# A nanobody against polyketide synthase PksL

The nanobody covered a patch of helices and loops on polyketide synthase PksL from an unclassified Luteibacter, a surface on which aromatic and aliphatic side chains lay among polar and charged ones.

Target sequence: MVDNDQLQASTEAYLERVVLEAFEEADPPLDPADHPFDADTPFRDFGIDSFLVLKILIRLERDFGSLPKTLMFEHTNIQELASYLATEHAEAASWVASEGQVSSTT

Starting nanobody: QVQLVETGGGLVQAGGSLRLSCATSGFDISFLAMGWYRQAPGKERELVASIDRDGSTNYADSVKGRFTISRDNAKNTISLEMNSLKPDDTAVYYCNILLGPGIPLDNWGQGTQVTVSS

In silico complex, binder last:
């Protein structure tokens, strides 16, 4: 019984974790203190390159199944991408929210 | 919507030159690696030139020294200057985003035909 605002917020939190994990996996790793972002920061301002975009897409496809490869180019920040996932892939979005151990206890 | 529109192809004599252009829309190329591919009849599409976000370039051995890739992030375009063209360069040329080594986006434009007569 997760409403759309809660699903949006948990999907944004999931995407933030995915981005931060991708920063750690970069070569060299990206320090979040040097690459700050929030939900409406355009991806082009994260300091990421095409290869890191690919790593993020691979992670998303593992959790959501087949997704357009244009995804992060059509939805250019975390807020927009989360809205797409929560709307067009709501069941998977609800699943990844629970797997990330984000609890809607309030 | 992501769109890639290639222009600048045509018929040219061997030894001639052409400049291809790729207009992109629906996305921002400024942080992306981009490339030019070509596909000759009956052959697989192959990467001939690439340029990363910092302007570093790579070329296939078959075109090295003859082709120059460039980018204009402000206009959201990339270009391919082709000199000393050979009949073996005859192909349809496509631009695309490079997500990694040998990994183009699976969204292609119509391409632009380059025909080099002997």
């Amino acid at each position: 019984m997760v409403d759309n605002d809660q699903l949006q917020a948990s999907t944004e939190a999931y995407l933030e974790r995915v981005v931060l994990e991708a920063f750690e996996e970069a070569d060299p790793p990206l320090d979040p203190a040097d690459h700050p972002f929030d939900a409406d920061t355009p991806f082009r301002d994260f300091g990421i390159d095409s290869f890191l975009v690919l790593k993020i897409l691979i992670r998303l496809e593992r959790d959501f199944g087949s997704l357009p490869k244009t995804l992060m180019f059509e939805h250019t920040n975390i807020q927009e991408l989360a809205s797409y996932l929560a709307t067009e892939h709501a069941e998977a979005a609800s699943w990844v929210a629970s797997e990330g151990q984000v609890s809607s206890t309030t | 919507q992501v769109q890639l529109v290639e222009t600048g192809g045509g018929l040219v004599q061997a030894g001639g030159s052409l400049r291809l252009s790729c207009a992109t829309s629906g996305f921002d190329i400024s942080f992306l690696a981009m490339g030019w591919y070509r596909q000759a009849p009956g052959k697989e599409r192959e990467l001939v030139a690439s340029i990363d976000r910092d302007g570093s370039t790579n070329y296939a051995d078959s075109v090295k020294g003859r082709f120059t890739i460039s980018r204009d992030n402000a206009k959201n375009t990339i270009s391919l200057e082709m000199n000393s063209l050979k009949p073996d360069d005859t192909a349809v040329y496509y631009c695309n985003i490079l997500l990694g080594p040998g990994i183009p986006l699976d969204n292609w434009g119509q391409g632009t035909q380059v025909t080099v007569s002997s």

Residues are numbered sequentially along each chain, not by an antibody scheme. All structures and binding outcomes here are computed predictions, not measurements.

In the starting model, binder F27, L32, I97 and L105 surrounded target F73. CDR1 also met target R44, I48 and S50, CDR2 reached the backbone of target I48, and CDR3 extended over target S50, F51, L54, K69 and T70.

## 1. F31E

The predicted effect of F31E was to weaken binding. In CDR1, F31 had rested against target R44 and I48, whereas the mutant could not be placed reliably. Glutamate might have paired with the arginine, but the site apparently preferred a nonpolar ring. F31 was retained.

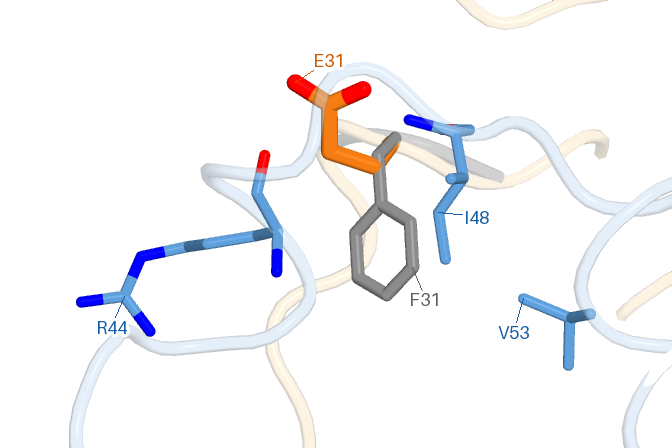
F31E overlaid on the earlier pose, with the old side chain gray, the new one orange, and target R44, I48 and V53 blue. Only one of the repeated predictions is pictured each time, with dashes for its possible hydrogen bonds; the description keeps to bonds found in a majority of the models.

## 2. L32I and D106G

Against the best design so far, L32I with D106G was predicted to make a poorer binder. L32 in CDR1 had touched target S50 and F73, and D106 in CDR3 had touched target K69. No dependable pose emerged, so the altered branching could not be weighed against the lost acidic side chain. Neither substitution was kept.

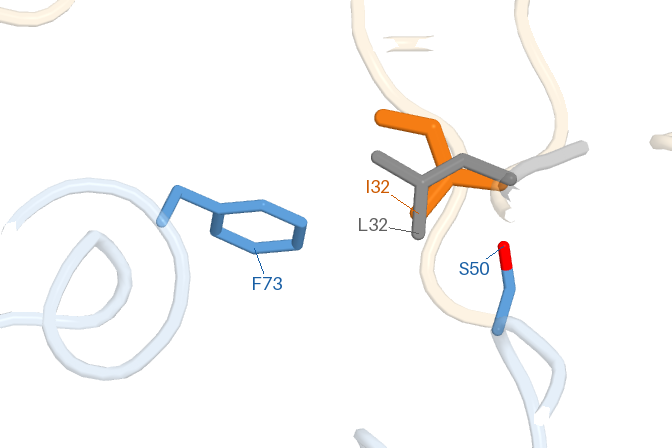
L32I beside target S50 and F73.

## 3. S56N

According to the model, S56N likely had no effect on binding. Neither serine nor asparagine at this CDR2 position made a consistent contact with the target, which probably explained the indifference. The starting design stood.

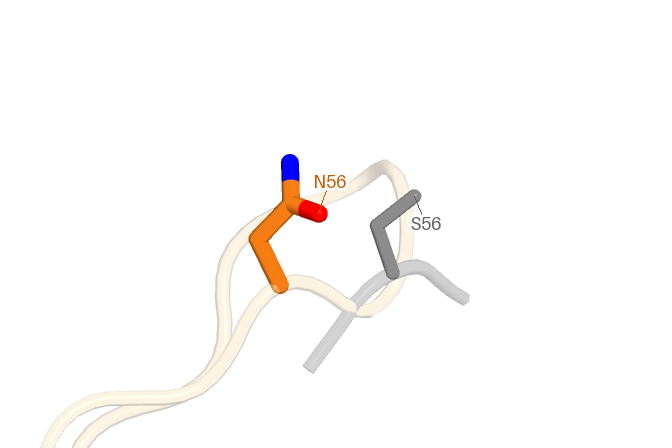
S56N, with no target residue near enough to be drawn.

## 4. D28E and L105S

D28E with L105S was a predicted loss for binding. D28 in CDR1 had formed a salt bridge with target R44, while L105 in CDR3 had lain across target K69, T70 and F73. The mutant's placement was uncertain. Because glutamate preserved the charge and serine gave up nonpolar surface, L105S was the likelier cause, though it was not tested alone. Both were dropped.

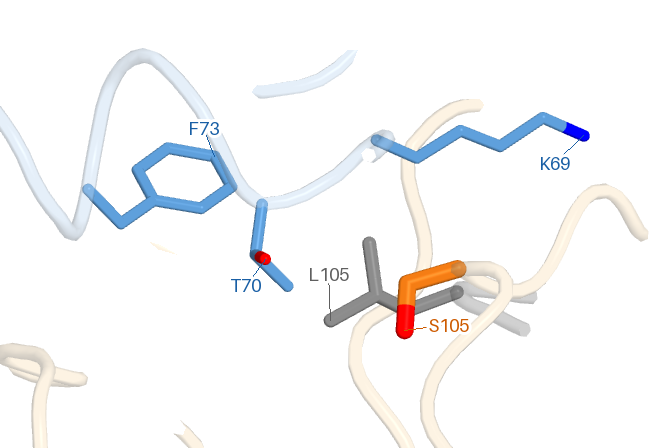
L105S beside target K69, T70 and F73.

## 5. R53G and L98Y

With R53G and L98Y in place, computed binding was weaker than for the best design so far. R53 in CDR2 had hydrogen-bonded to the backbone of target I48, and the backbone of L98 in CDR3 to target S50. Glycine could not replace the arginine's bond, and tyrosine may have disturbed its loop, but the mutant gave no trustworthy structure to check either idea. The pair was discarded.

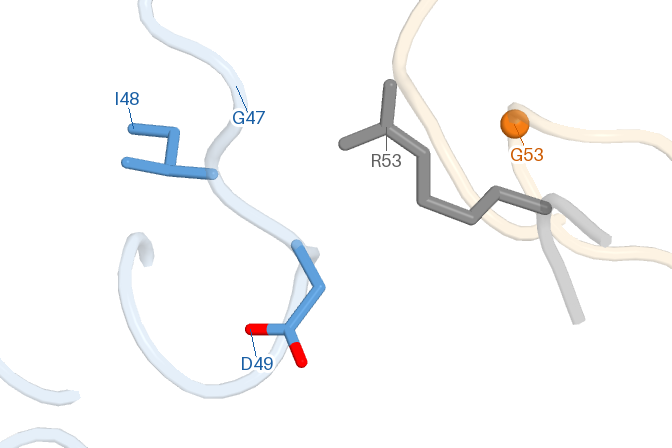
R53G near target G47, I48 and D49.

## 6. L99F

With L99F, the modelled binder held the target about as firmly. L99 in CDR3 had contacted target L54 and F73. Phenylalanine also reached target S50, V53 and K69, and preserved the backbone hydrogen bond with target F51.

Elsewhere, binder F31 exchanged target I48 for F73, and binder D106 gained a salt bridge with target K69. However, binder L98 lost its bond to target S50, and binder L105 its contact with target F73. The gains and losses seemed to cancel, and leucine stayed.

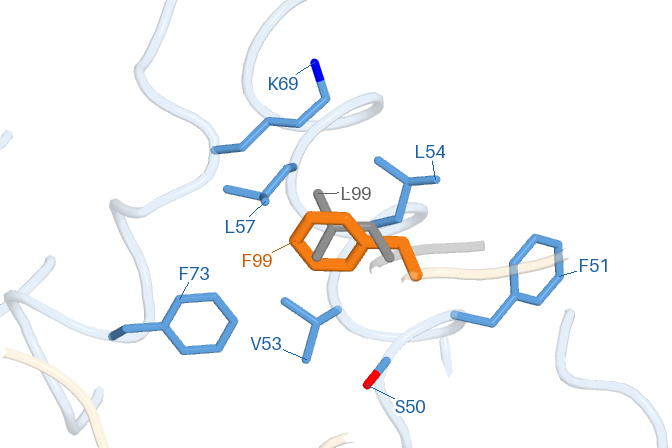
L99F among target S50, F51, V53, L54, L57, K69 and F73.

## 7. S30D and F31W

What S30D and F31W did to predicted binding was strengthen it. Tryptophan kept the phenylalanine's contacts with target R44 and I48 and added target F43, V53 and F73. Its CDR1 neighbor at position 30 had no persistent contact before or after. The broad indole plausibly filled this largely hydrophobic site better, although the pairing left the credit unassigned. This mutant became the best design so far.

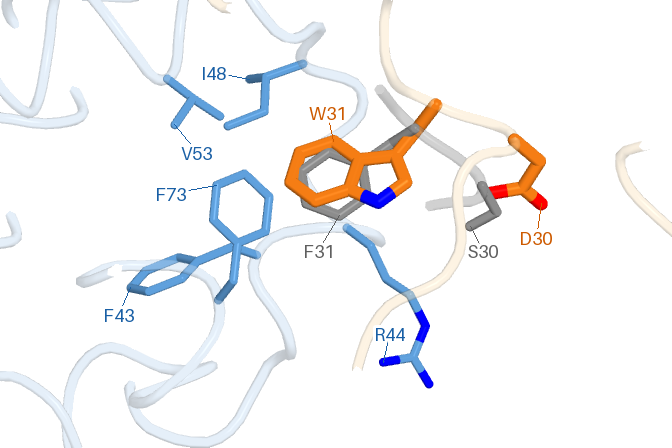
F31W and S30D with target F43, R44, I48, V53 and F73.

## 8. L32K and I103H

Compared with that new best, L32K with I103H was predicted to leave a far poorer binder. L32 had met target S50 and F73, and I103 in CDR3 had leaned on target L54 and K69. The model found no convincing arrangement for the mutant. Charged or polar groups were probably costly to bury at these sites, and neither substitution went forward.

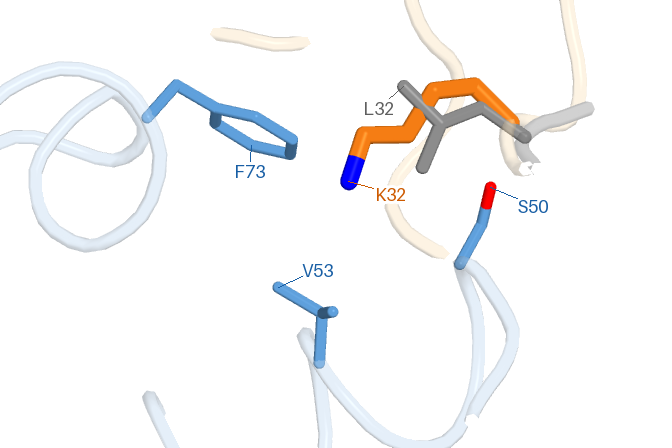
L32K overlaid on the earlier pose, with target S50, V53 and F73.

## 9. A33S and P104S

By the model's account, A33S with P104S likely enhanced binding. Position 33 in CDR1 kept its backbone hydrogen bond to target S50, and position 104 in CDR3 still only grazed target K69. Binder D106 gained a salt bridge with that lysine, while binder L99 lost its backbone bond with target F51 and its contact with target F73. Removing proline may have let CDR3 settle differently, but the contacts did not clearly explain the gain. Both serines were carried forward.

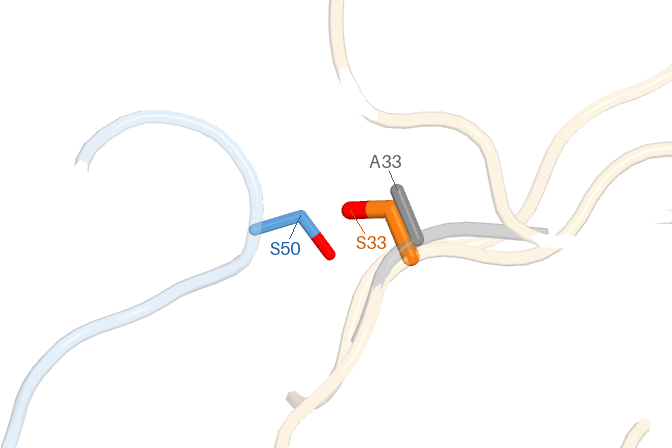
A33S beside target S50.

## 10. W31S

W31S was a large predicted loss for binding. The tryptophan had spanned target F43, R44, I48, V53 and F73, and with serine the binder had no well-defined position. This lone substitution isolated the importance of W31, presumably as a source of buried nonpolar surface. Tryptophan remained.

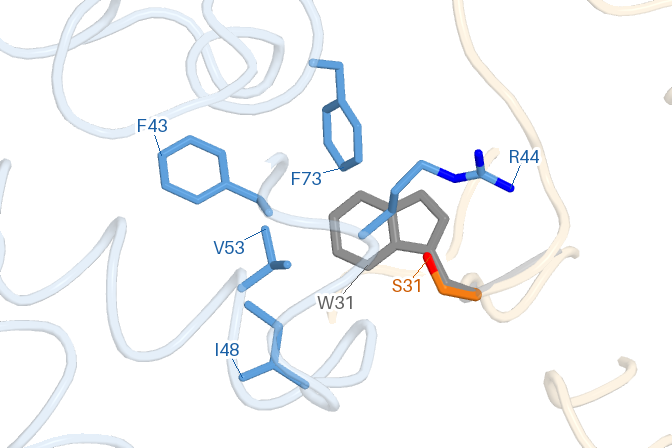
W31S overlaid on the earlier pose, with target F43, R44, I48, V53 and F73.

## 11. I103L and L105V

With I103L and L105V in place, expected binding was far weaker than for the best design so far. L103 retained target L54 but no longer reached target K69, while V105 still met target K69, T70 and F73. The salt bridge from binder D106 to target K69 disappeared, as did the contacts of binder R53 with target D49 and binder L99 with target V53. Both substitutions preserved hydrophobicity, so side-chain shape apparently mattered in CDR3. Neither was adopted.

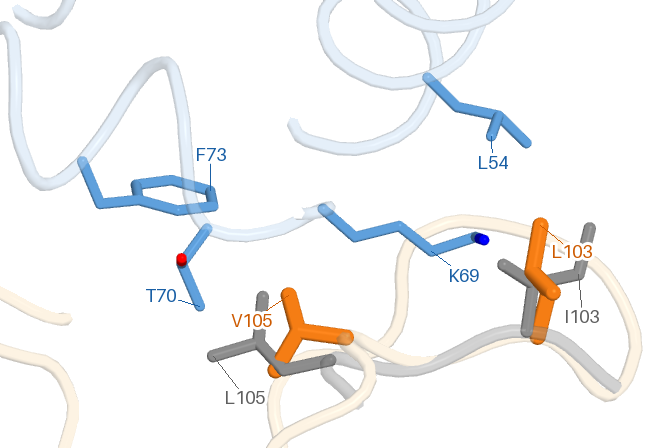
I103L and L105V with target L54, K69, T70 and F73.

## 12. S33D and L98F

With S33D and L98F, the binder was predicted to hold the target far less firmly. D33 kept the backbone bond to target S50 and also pressed against that residue, but F98 lost its own bond and merely brushed it. Binder R53 again lost target D49, and binder L99 lost target V53. Crowding around the target serine or the added charge may have been responsible. The pair was set aside.

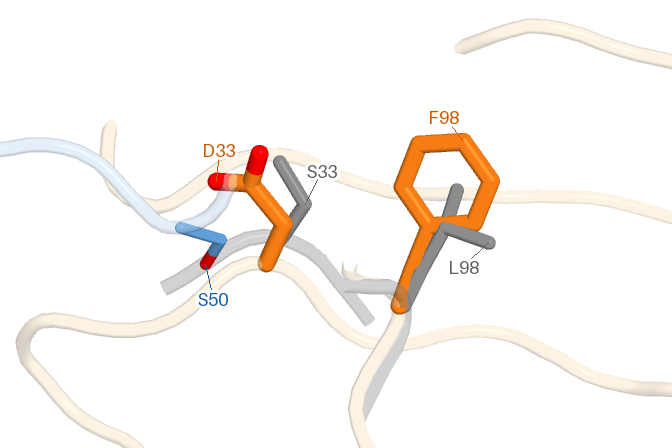
S33D and L98F around target S50.

## 13. L32G

The computed effect of L32G was to weaken binding greatly. Glycine removed the side chain that had rested on target S50 and F73, and the complex could no longer be modelled with confidence. Together with the isoleucine and lysine double mutants, this suggested a need for both the shape and the nonpolar bulk of leucine. L32 was kept.

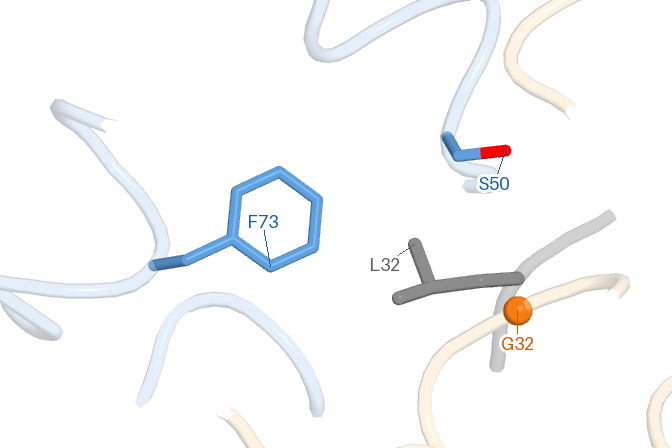
L32G beside target S50 and F73.

## 14. D28Y

Against the best design so far, D28Y was predicted to make a better binder. Tyrosine gave up the salt bridge with target R44 but stayed in contact with it. An aromatic ring can lie favorably against arginine, which may have outweighed an exposed ion pair. In this mutant's model, binder D30 supplied a salt bridge to the same arginine. D28Y was carried forward.

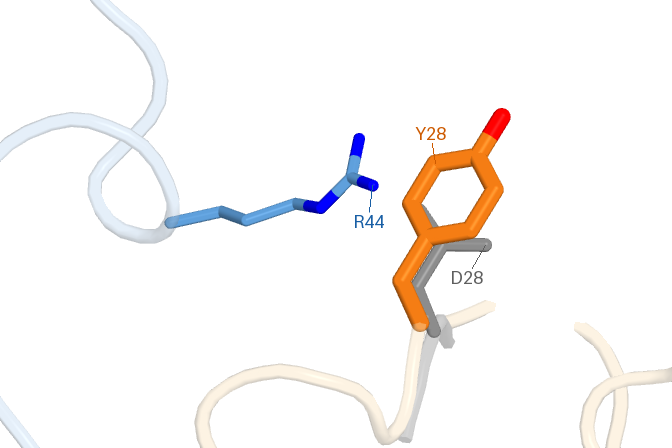
D28Y beside target R44.

## 15. F27Q and W31A

The model indicated that F27Q with W31A likely diminished binding severely. In CDR1, position 27 moved from target F73 to R44, and A31 touched only target D49 in place of the tryptophan's broad site. Binder Y28 now met target F73, binder R53 traded its bond to the target I48 backbone for a salt bridge with target D49, and binder L99 lost target S50. The new contacts apparently could not compensate for the missing rings, and both substitutions were dropped.

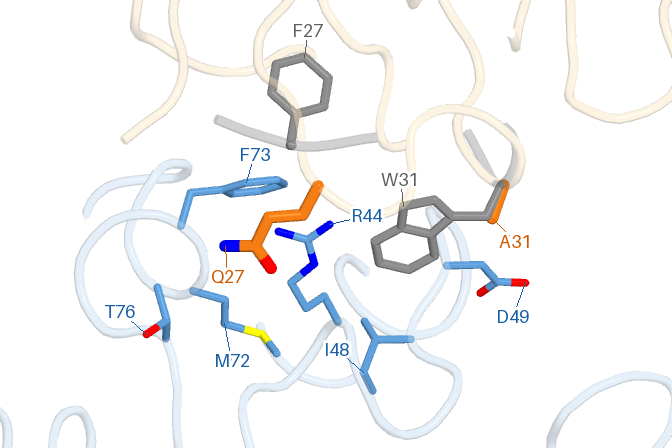
W31A and F27Q, with the earlier binder overlaid on the new pose, near target R44, I48, D49, M72, F73 and T76.

## 16. L105F

L105F was predicted to be roughly neutral for binding. Phenylalanine covered target K69, T70 and F73 as leucine had, while binder L98 lost its backbone bond to target S50. The site seemed to accept a larger hydrophobic group without rewarding it, and L105 stayed.

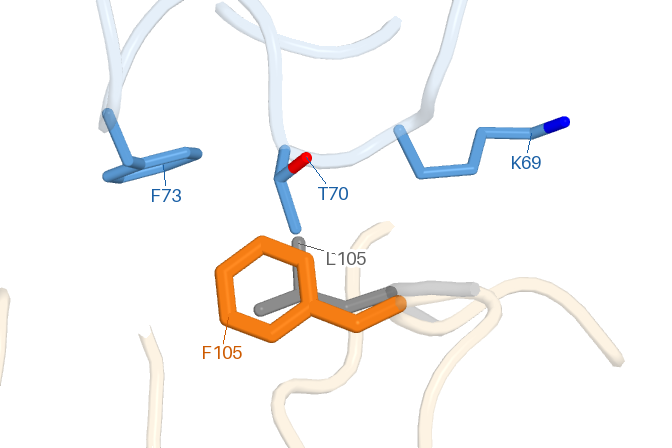
L105F beside target K69, T70 and F73.

## The resulting design

The best design overall was mutant 14, which carried D28Y, S30D, F31W, A33S and P104S. It was predicted to bind far better than the starting nanobody, and its interface was modelled with confidence.

Final nanobody: QVQLVETGGGLVQAGGSLRLSCATSGFYIDWLSMGWYRQAPGKERELVASIDRDGSTNYADSVKGRFTISRDNAKNTISLEMNSLKPDDTAVYYCNILLGPGISLDNWGQGTQVTVSS

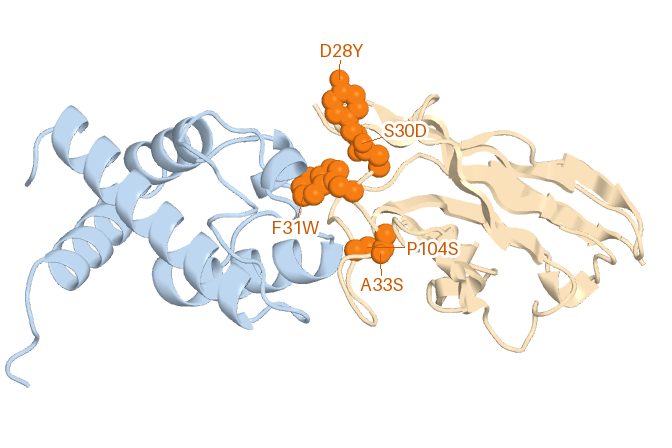
The final complex, with the target pale blue, the binder pale orange and the substituted side chains as orange spheres.

## What the target wanted from a binder

The predictions favored a large aromatic residue at binder position 31, best of those tried tryptophan, and leucine at 32. These joined binder F27, I97 and L105 around target F73. Beside target R44, they preferred tyrosine to aspartate at binder position 28, with D30 providing a negative charge nearby.

In CDR3, the favored design set hydrophobic L99, I103 and L105 against the surface around target L54 and K69, with binder D106 also engaging the lysine. Phenylalanine was tolerated at 99 or 105 without benefit. Hydrogen bonds ran from binder R53 to the target I48 backbone and from the backbones of binder S33 and L98 to target S50. Serines at 33 and 104 were favored as a pair.

The predictions argued most directly against a small or acidic residue at binder position 31 and glycine at 32. Less certainly, because the substitutions came in pairs, they disfavored added bulk around target S50, polar replacements in the hydrophobic contacts, removal of the binder's R53 or D106 side chain, and reshaping I103 while shortening L105.